Q: An arginine sits among three glutamates on the surface of our target, a bacterial HIT domain-containing protein. How does a nanobody meet that site?

The target sequence is: MESCTFCSIIAGGEPVTWVEREEHAVAFAPLPASALAPGHTLVVPVAHTADLLSADPTSLAACTALARRVGLALRGALGATGTVLLQASGTDAGQSVPHLHFHVVPCWPDDGTTHWPEPPSAHVHDGDPYADLRAMFD

The starting nanobody is: QVQLQESGGGLVQAGGSLRLSCAASGNISGIGWMGWYRQAPGKEREFVAGIYGDVTAYADSVKGRFTISRDNAKNTVYLQMNSLKPEDTAVYYCAAEKLRRGNPYWGQGTQVTVSS

The two are predicted to dock like this:
Amino acid sequence: MESCTFCSIIAGGEPVTWVEREEHAVAFAPLPASALAPGHTLVVPVAHTADLLSADPTSLAACTALARRVGLALRGALGATGTVLLQASGTDAGQSVPHLHFHVVPCWPDDGTTHWPEPPSAHVHDGDPYADLRAMFD
Amino acid sequence: QVQLQESGGGLVQAGGSLRLSCAASGNISGIGWMGWYRQAPGKEREFVAGIYGDVTAYADSVKGRFTISRDNAKNTVYLQMNSLKPEDTAVYYCAAEKLRRGNPYWGQGTQVTVSS
Repeated sequence: MESCTFCSIIAGGEPVTWVEREEHAVAFAPLPASALAPGHTLVVPVAHTADLLSADPTSLAACTALARRVGLALRGALGATGTVLLQASGTDAGQSVPHLHFHVVPCWPDDGTTHWPEPPSAHVHDGDPYADLRAMFD
Repeated sequence: QVQLQESGGGLVQAGGSLRLSCAASGNISGIGWMGWYRQAPGKEREFVAGIYGDVTAYADSVKGRFTISRDNAKNTVYLQMNSLKPEDTAVYYCAAEKLRRGNPYWGQGTQVTVSS
């Protein structure tokens, strides 16, 4: 038996505040204690996939299209002047639920939030990381 | 504008099985979620099982005994109920919700009675 909280939410096993439901992706409010801003919305594929790196193209396309529509709605309804899209793959990136989810986080001037990692990573790579990275696309 | 017709309820002895069906008709375009709730006398209606696409969820009290399935071509959802117990006795209601932010549609309910 799979014990995925997001799958249970999608199939009606746990209550949630819905923003939108589509064939391949859904949007809902996070728990209030986890909310990063008023209108913070989770966008989640209906299909269970662990993260961005393992996701199928249908789930990716559906989630990014829905996230865009949520961002536009946040601008229109809440006057958001910026939008941050967050996704973390793996525990070292801070992923706690192993079902792909995107955070659509509205922003306003001087809202007190930070969305860029600081300080920069302390990880040191020997050599030219971009040469090594490019070699993986050959 | 969606009509839900349940069938398959009845009287069964403990340990037995029943299969409930719920056929959707009318303006069925865009039904995304379907599921089952139940209500025993004097109790609140409780979630039993739900299905959205291929994703399913079950109440803890029925996990491993009940299976929800859906035939999209027939717009019908099924609840296979195995290893029935007297505490499963209730009126079982089919529910459906359209994509987007639809309110649920409800069937009229079908009685399931499990005797010892």

A: All structures and shifts in binding here are computed, not measured. Numbering is sequential along each chain, with no antibody scheme.

The arginine is the target's Arg21. The nanobody's CDR3 loop meets it and its neighbours through Glu97, Leu99, Arg100 and Arg101, while Tyr52 reaches it from CDR2. Trp33 in CDR1, Phe47 in the framework, and Val55 and Ala57 in CDR2 cover a nearby target helix and the loop after it.

Q: What do the CDR3 changes Glu97Ser and Arg101His do?

A: Predicted affinity increases, and this candidate becomes the working design. Glu97 gives up a salt bridge with the target's Arg21. Arg101 gives up one with the target's Glu20, along with packing against Val19 and a hydrogen bond to its backbone. Both replacements only graze Arg21, so the contacts do not explain the gain.

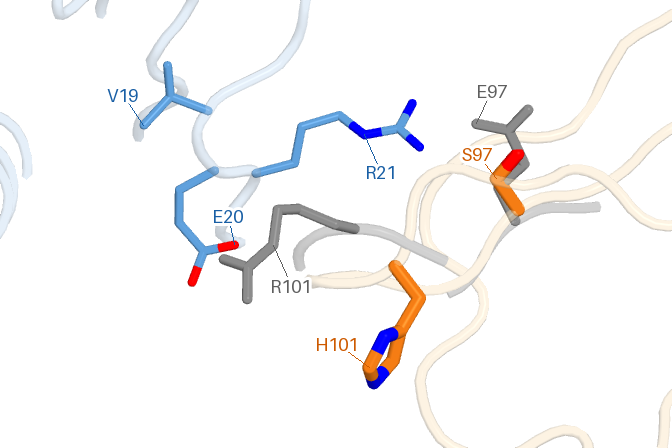
Arg101His and Glu97Ser beside target Val19, Glu20 and Arg21, with old side chains gray, new ones orange and target residues blue. Throughout, dashed lines are the polar contacts of just the one model drawn; some don't hold up in repeat predictions, and the text doesn't count them.

Q: How about Tyr52Glu with Gly102Tyr in CDR3?

A: Predicted affinity decreases sharply, and no reliable pose emerges. Tyr52 normally rests against the target's Ile10, Arg21 and Val46 and hydrogen bonds to the backbone of Glu22. Glutamate probably suits that partly nonpolar patch poorly, though a ring replacing Gly102, close to Arg21, could also interfere.

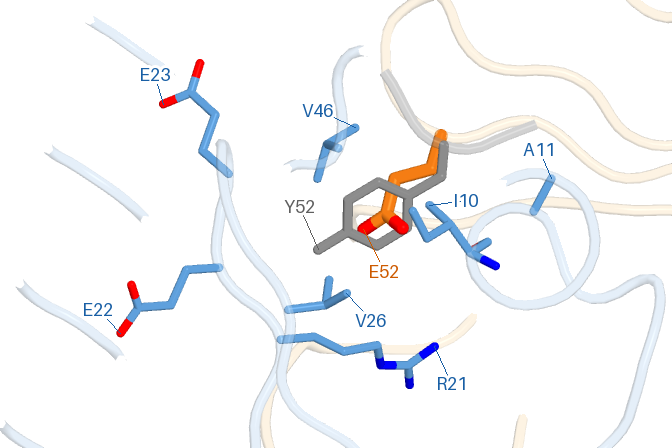
Tyr52Glu overlaid on the earlier pose, near target Ile10, Arg21, Glu22 and Val46.

Q: And Tyr52Asn with Ser97Ala?

A: There is a large decrease in predicted affinity, with the nanobody's placement uncertain. Ser97 hardly reaches the target, so suspicion falls on position 52, where asparagine is too short to replace the ring's packing. The pair cannot settle that.

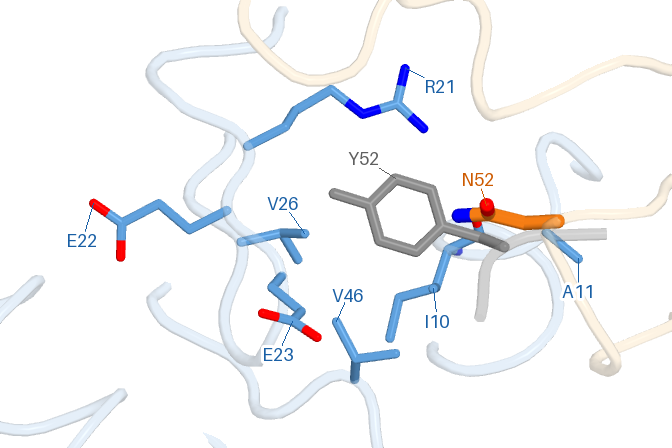
Tyr52Asn among target Ile10, Arg21, Glu22 and Val46.

Q: What happens with Gly50Leu in CDR2?

A: This change alone decreases predicted affinity greatly. Gly50 just brushes Ala11 in the target's helix, and the leucine candidate has no dependable pose. Glycine may matter because having no side chain lets the helix come close.

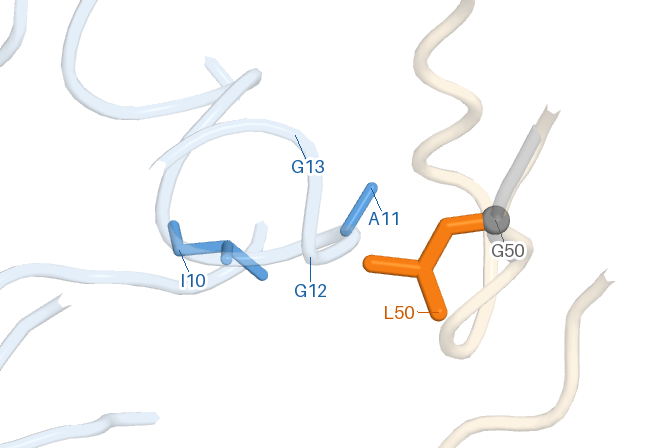
Gly50Leu overlaid on the earlier pose, beside target Ile10 through Gly13.

Q: What of Gly50Tyr with Leu99Ile?

A: Predicted affinity again decreases steeply, leaving no trustworthy complex to inspect. Isoleucine's branching might disturb the way Leu99 lies against the target's Glu22, but crowding at position 50 could be enough by itself.

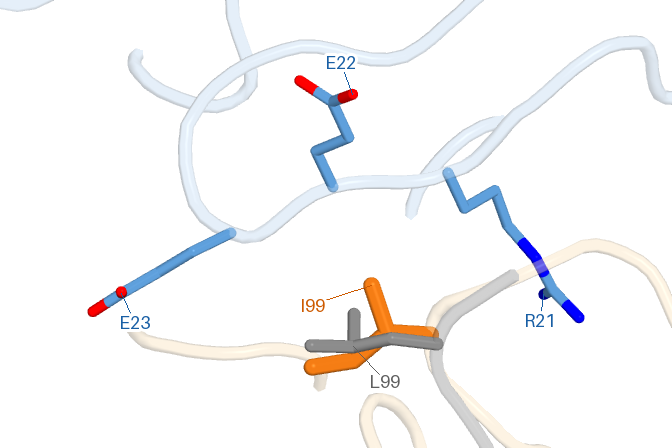
Leu99Ile overlaid on the earlier pose, near target Arg21, Glu22 and Glu23.

Q: Where do Ala57Ser and Ser97Tyr lead?

A: To a large decrease in predicted affinity and an unresolved pose. Ala57 sits against the target's Ala11, a small nonpolar contact that a hydroxyl may spoil. Tyrosine also adds bulk where Ser97 skims the target's Arg21. Either could be responsible.

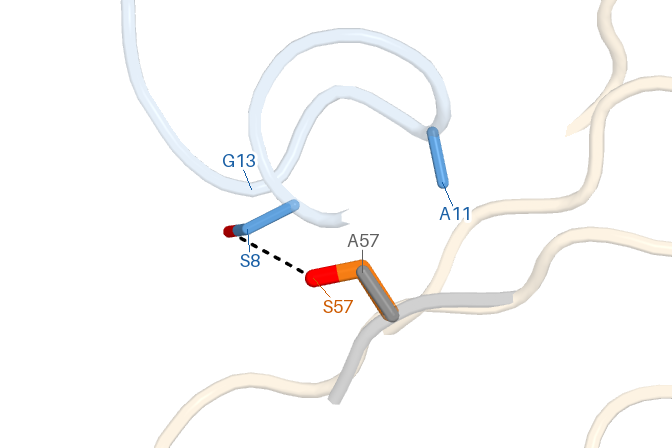
Ala57Ser beside target Ser8, Ala11 and Gly13.

Q: How does Arg100Gly fare?

A: Predicted affinity increases greatly, and the working design takes on Gly100. Arg100 forms salt bridges with the target's Glu20 and Glu22, but also lies near the like charge of its Arg69. Glycine loses those bridges, keeps the backbone-to-backbone hydrogen bond with the target's Arg21, and bonds to that residue further through its own backbone.

The neighbours engage too: Leu99 packs against Arg21, the Gly102 backbone hydrogen bonds to it, and His101 hydrogen bonds to Glu20. Less repulsion and a more flexible backbone plausibly let the loop settle around Arg21.

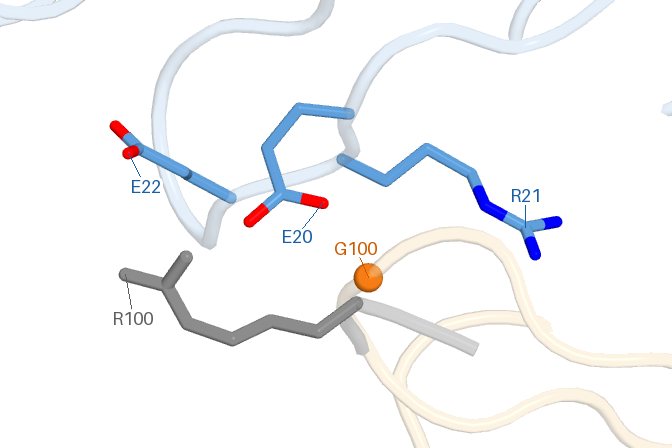
Arg100Gly with target Glu20, Arg21 and Glu22.

Q: What does Trp33Ser do in CDR1?

A: It decreases predicted affinity, so Trp33 stays. The indole covers the target's Ala11 and Gly12 and hydrogen bonds to the Ala11 backbone, whereas serine makes no lasting contact. The nanobody's Ala57 also loses its packing against Ala11. A new hydrogen bond from framework Tyr37 to the target's Gly12 backbone apparently cannot compensate.

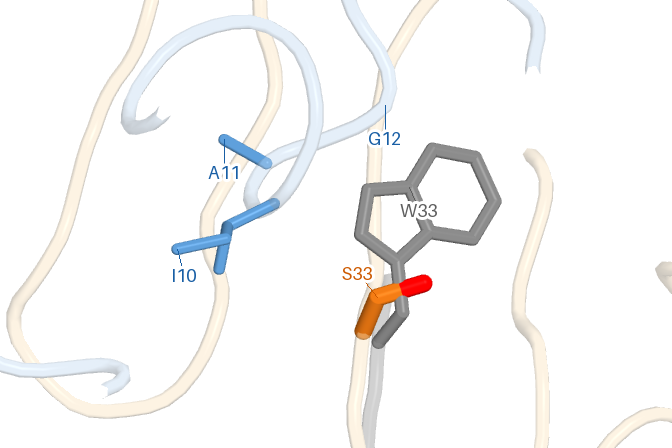
Trp33Ser beside target Ile10, Ala11 and Gly12.

Q: Suppose Gly50Ala comes with Gly100Asn?

A: Predicted affinity decreases heavily, and the pose is uncertain. Even a methyl at position 50 might crowd the target's Ala11, while asparagine might hinder the backbone shape through which Gly100 holds the target's Arg21. Their effects cannot be separated.

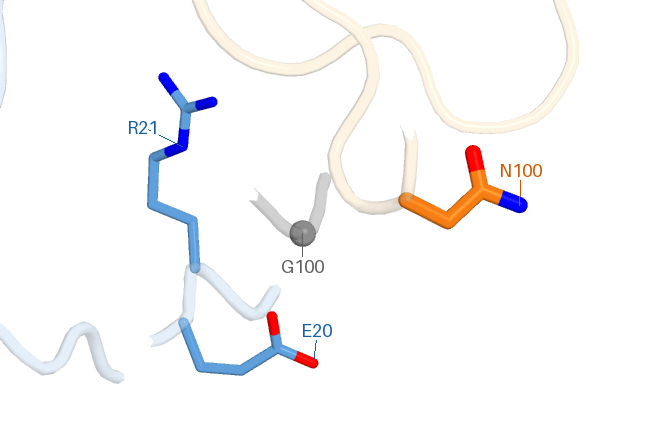
Gly100Asn overlaid on the earlier pose, near target Glu20 and Arg21.

Q: And Ala57Ser with His101Arg?

A: The decrease in predicted affinity is large, and the nanobody shifts on its target. Arg101 trades histidine's hydrogen bond to the target's Glu20 for a salt bridge and packs against Val19. Ser57, however, loses alanine's packing and only skims the target's Ser8, Ala11 and Gly13. Both candidates with Ser57 fare poorly, which casts suspicion on it without isolating it.

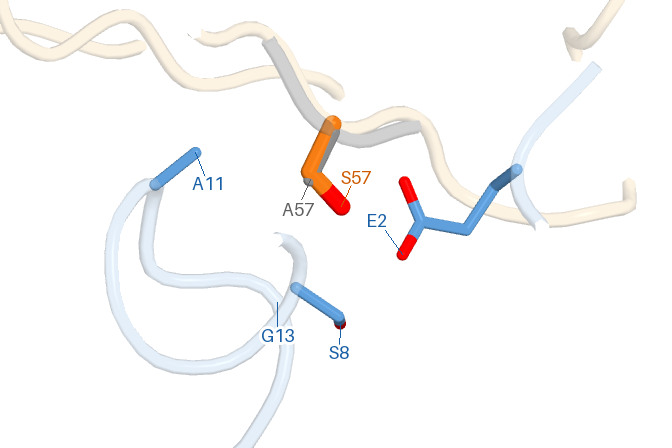
Ala57Ser with target Glu2, Ser8, Ala11 and Gly13.

Q: What comes of Gly50Ala with Tyr52Arg?

A: A steep decrease in predicted affinity, without a credible pose. Arginine would put positive charge where Tyr52 meets the target's Arg21 and the nonpolar Ile10 and Val46. Alanine again fills space near the target's Ala11, so both changes may hurt.

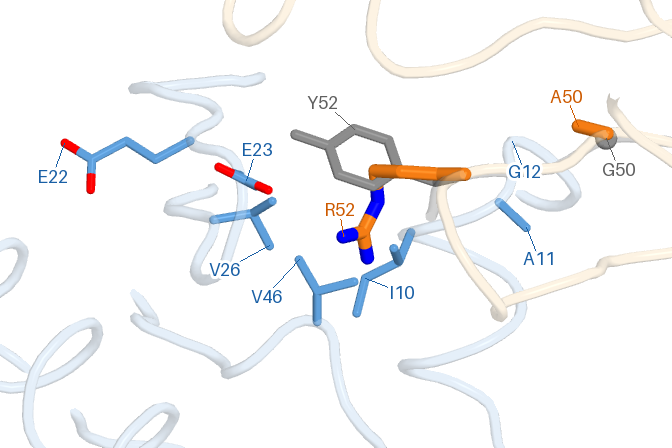
Tyr52Arg and Gly50Ala overlaid on the earlier pose, near target Ile10, Ala11, Glu22 and Val46.

Q: How do Val55Tyr and Gly100His compare with the working design?

A: Predicted affinity decreases greatly, and the nanobody cannot be placed reliably. Val55 fits against the target's Cys7 and Val46, where tyrosine may be too large. Histidine could separately disrupt the backbone hydrogen bonds from Gly100 to the target's Arg21.

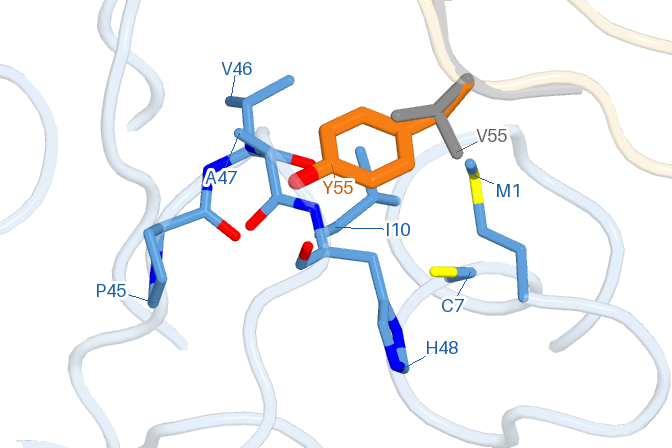
Val55Tyr overlaid on the earlier pose, near target Cys7, Ile10 and Val46.

Q: What about Ser97Lys with Gly102Phe?

A: Together they decrease predicted affinity sharply and leave the pose in doubt. Lysine brings a like charge toward the target's Arg21, which Ser97 only brushes. Phenylalanine may distort the loop where the Gly102 backbone bonds to that same arginine.

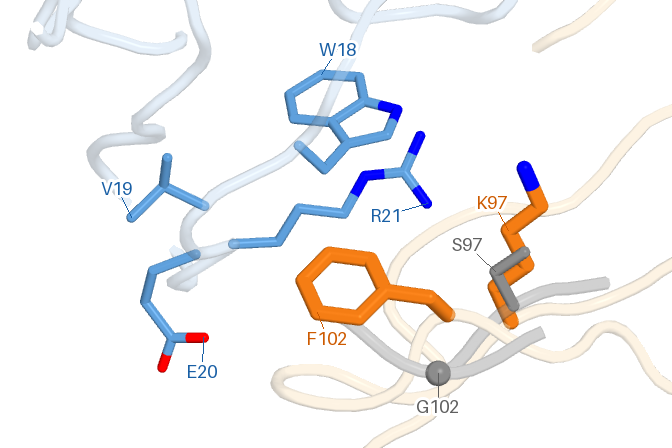
Gly102Phe and Ser97Lys beside target Trp18 through Arg21.

Q: And Lys98Tyr with Leu99Phe, both in CDR3?

A: Predicted affinity increases, and both changes enter the working design. Phe99 keeps leucine's contacts with the target's Arg21 and Glu22 and extends to Glu23. Position 98 only grazes Arg21 before and after. Meanwhile, the nanobody's His101 loses its hydrogen bond to the target's Glu20 and settles against Trp18. Broader packing is a plausible cause, though neither change can take the credit alone.

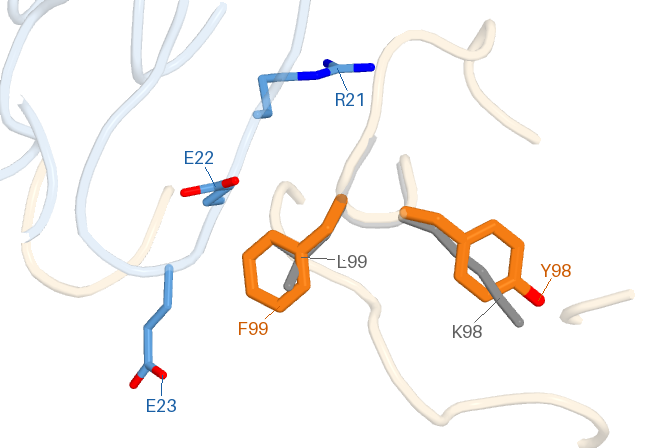
Leu99Phe and Lys98Tyr with target Arg21, Glu22 and Glu23.

Q: What follows from Tyr52Phe with Ala57Trp?

A: Predicted affinity decreases by a wide margin, with no convincing pose. Phenylalanine keeps the ring but lacks the hydroxyl for bonding to the target's Glu22 backbone. Tryptophan may overfill the spot where Ala57 now meets the target's Ser8 and Ala11, so the hydroxyl's own worth remains unknown.

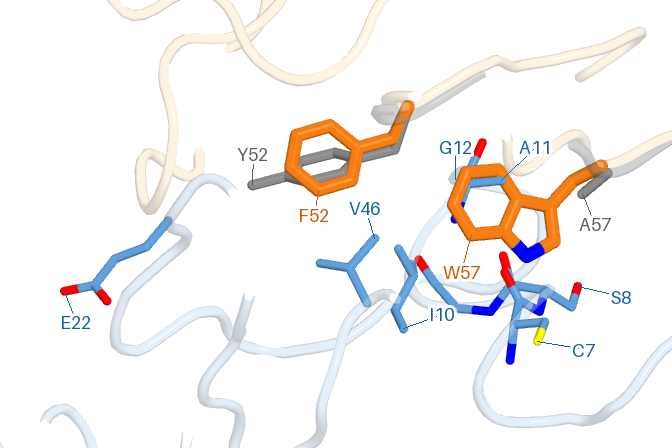
Tyr52Phe and Ala57Trp overlaid on the earlier pose, near target Ser8, Ala11, Glu22 and Val46.

Q: How does Phe99Tyr turn out?

A: Predicted affinity is essentially unchanged, and the working design keeps Phe99. Either ring lies along the target's Arg21, Glu22 and Glu23, so the added hydroxyl seems to be tolerated without contributing.

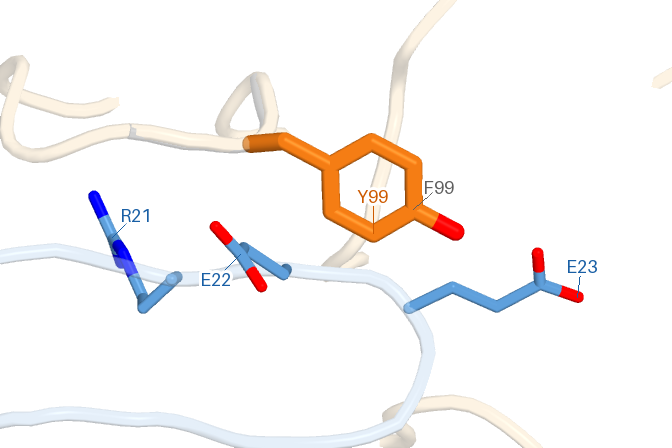
Phe99Tyr beside target Arg21, Glu22 and Glu23.

Q: What does Tyr52Leu do by itself?

A: It brings a large decrease in predicted affinity. Leucine still touches the target's Ile10 and Val46, but loses tyrosine's contacts with Arg21 and Val26 and its hydrogen bond to the Glu22 backbone. This suggests that nonpolar character alone is insufficient, and that the site favors tyrosine's reach, flat ring or polar tip.

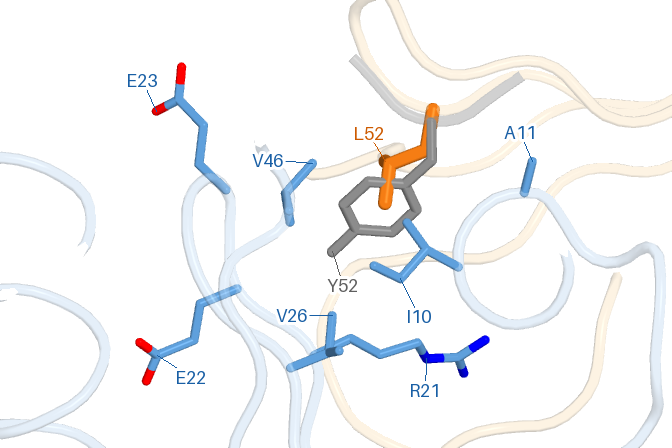
Tyr52Leu among target Ile10, Arg21, Glu22, Val26 and Val46.

Q: And Gly50Arg with Tyr98His?

A: Predicted affinity decreases steeply, and no pose is dependable. Tyr98 has only a glancing contact with the target's Arg21, so the likelier cause is a long, charged side chain at position 50, next to the target's Ala11. That fits every other candidate that replaces Gly50.

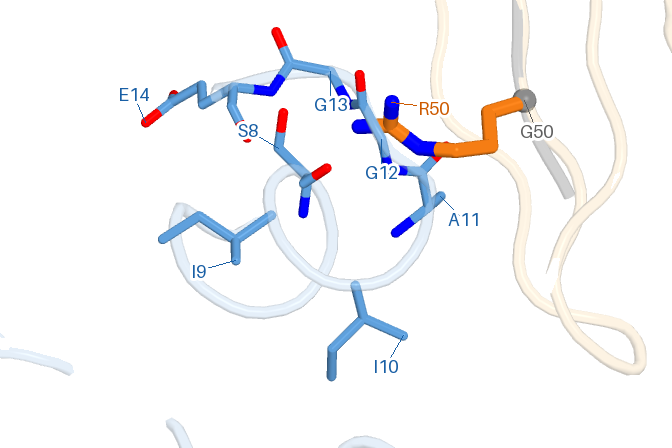
Gly50Arg overlaid on the earlier pose, beside target Ser8 through Glu14.

Q: Which design comes out best overall?

A: The one carrying Glu97Ser, Lys98Tyr, Leu99Phe, Arg100Gly and Arg101His, all in CDR3. Its predicted affinity is far higher than the starting nanobody's, and its interface is modelled with confidence.

Its sequence is: QVQLQESGGGLVQAGGSLRLSCAASGNISGIGWMGWYRQAPGKEREFVAGIYGDVTAYADSVKGRFTISRDNAKNTVYLQMNSLKPEDTAVYYCAASYFGHGNPYWGQGTQVTVSS

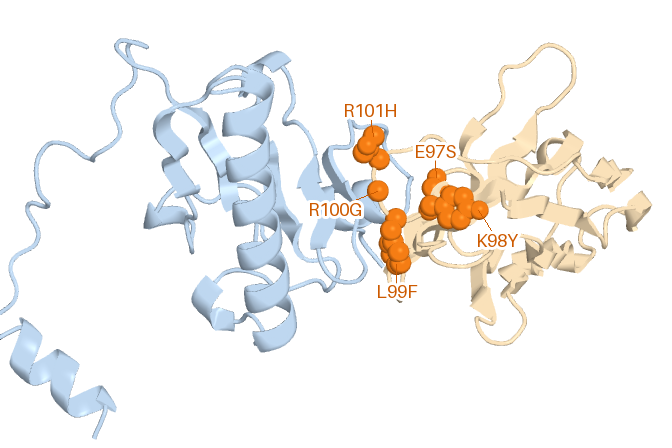
The whole final complex, with the target pale blue, the nanobody pale orange and side chains that differ from the start as orange spheres.

Q: So what does this target want from a binder?

A: Around the target's helix, the predictions favor aromatic residues beside small ones. The nanobody's Trp33 covers the target's Ala11, and Tyr52 spans from the target's Ile10 to Arg21 and Glu22. Gly50 appears to leave necessary room, while Val55 and Ala57 supply compact nonpolar contacts, although those two are only changed in pairs. Phe47 covers the target's Gly12 and Gly13 but is never varied.

Around the target's Arg21, they favor a CDR3 that offers backbone hydrogen bonds from Gly100 and Gly102, phenylalanine or tyrosine at position 99, and His101 against the target's Trp18.

They argue against replacing Tyr52, shrinking Trp33, or adding bulk at position 50, and less certainly at 55, 57, 100 and 102. Nor do they reward simply matching the site's charges: the best design gives up the starting salt bridges and relies on packing and backbone hydrogen bonds.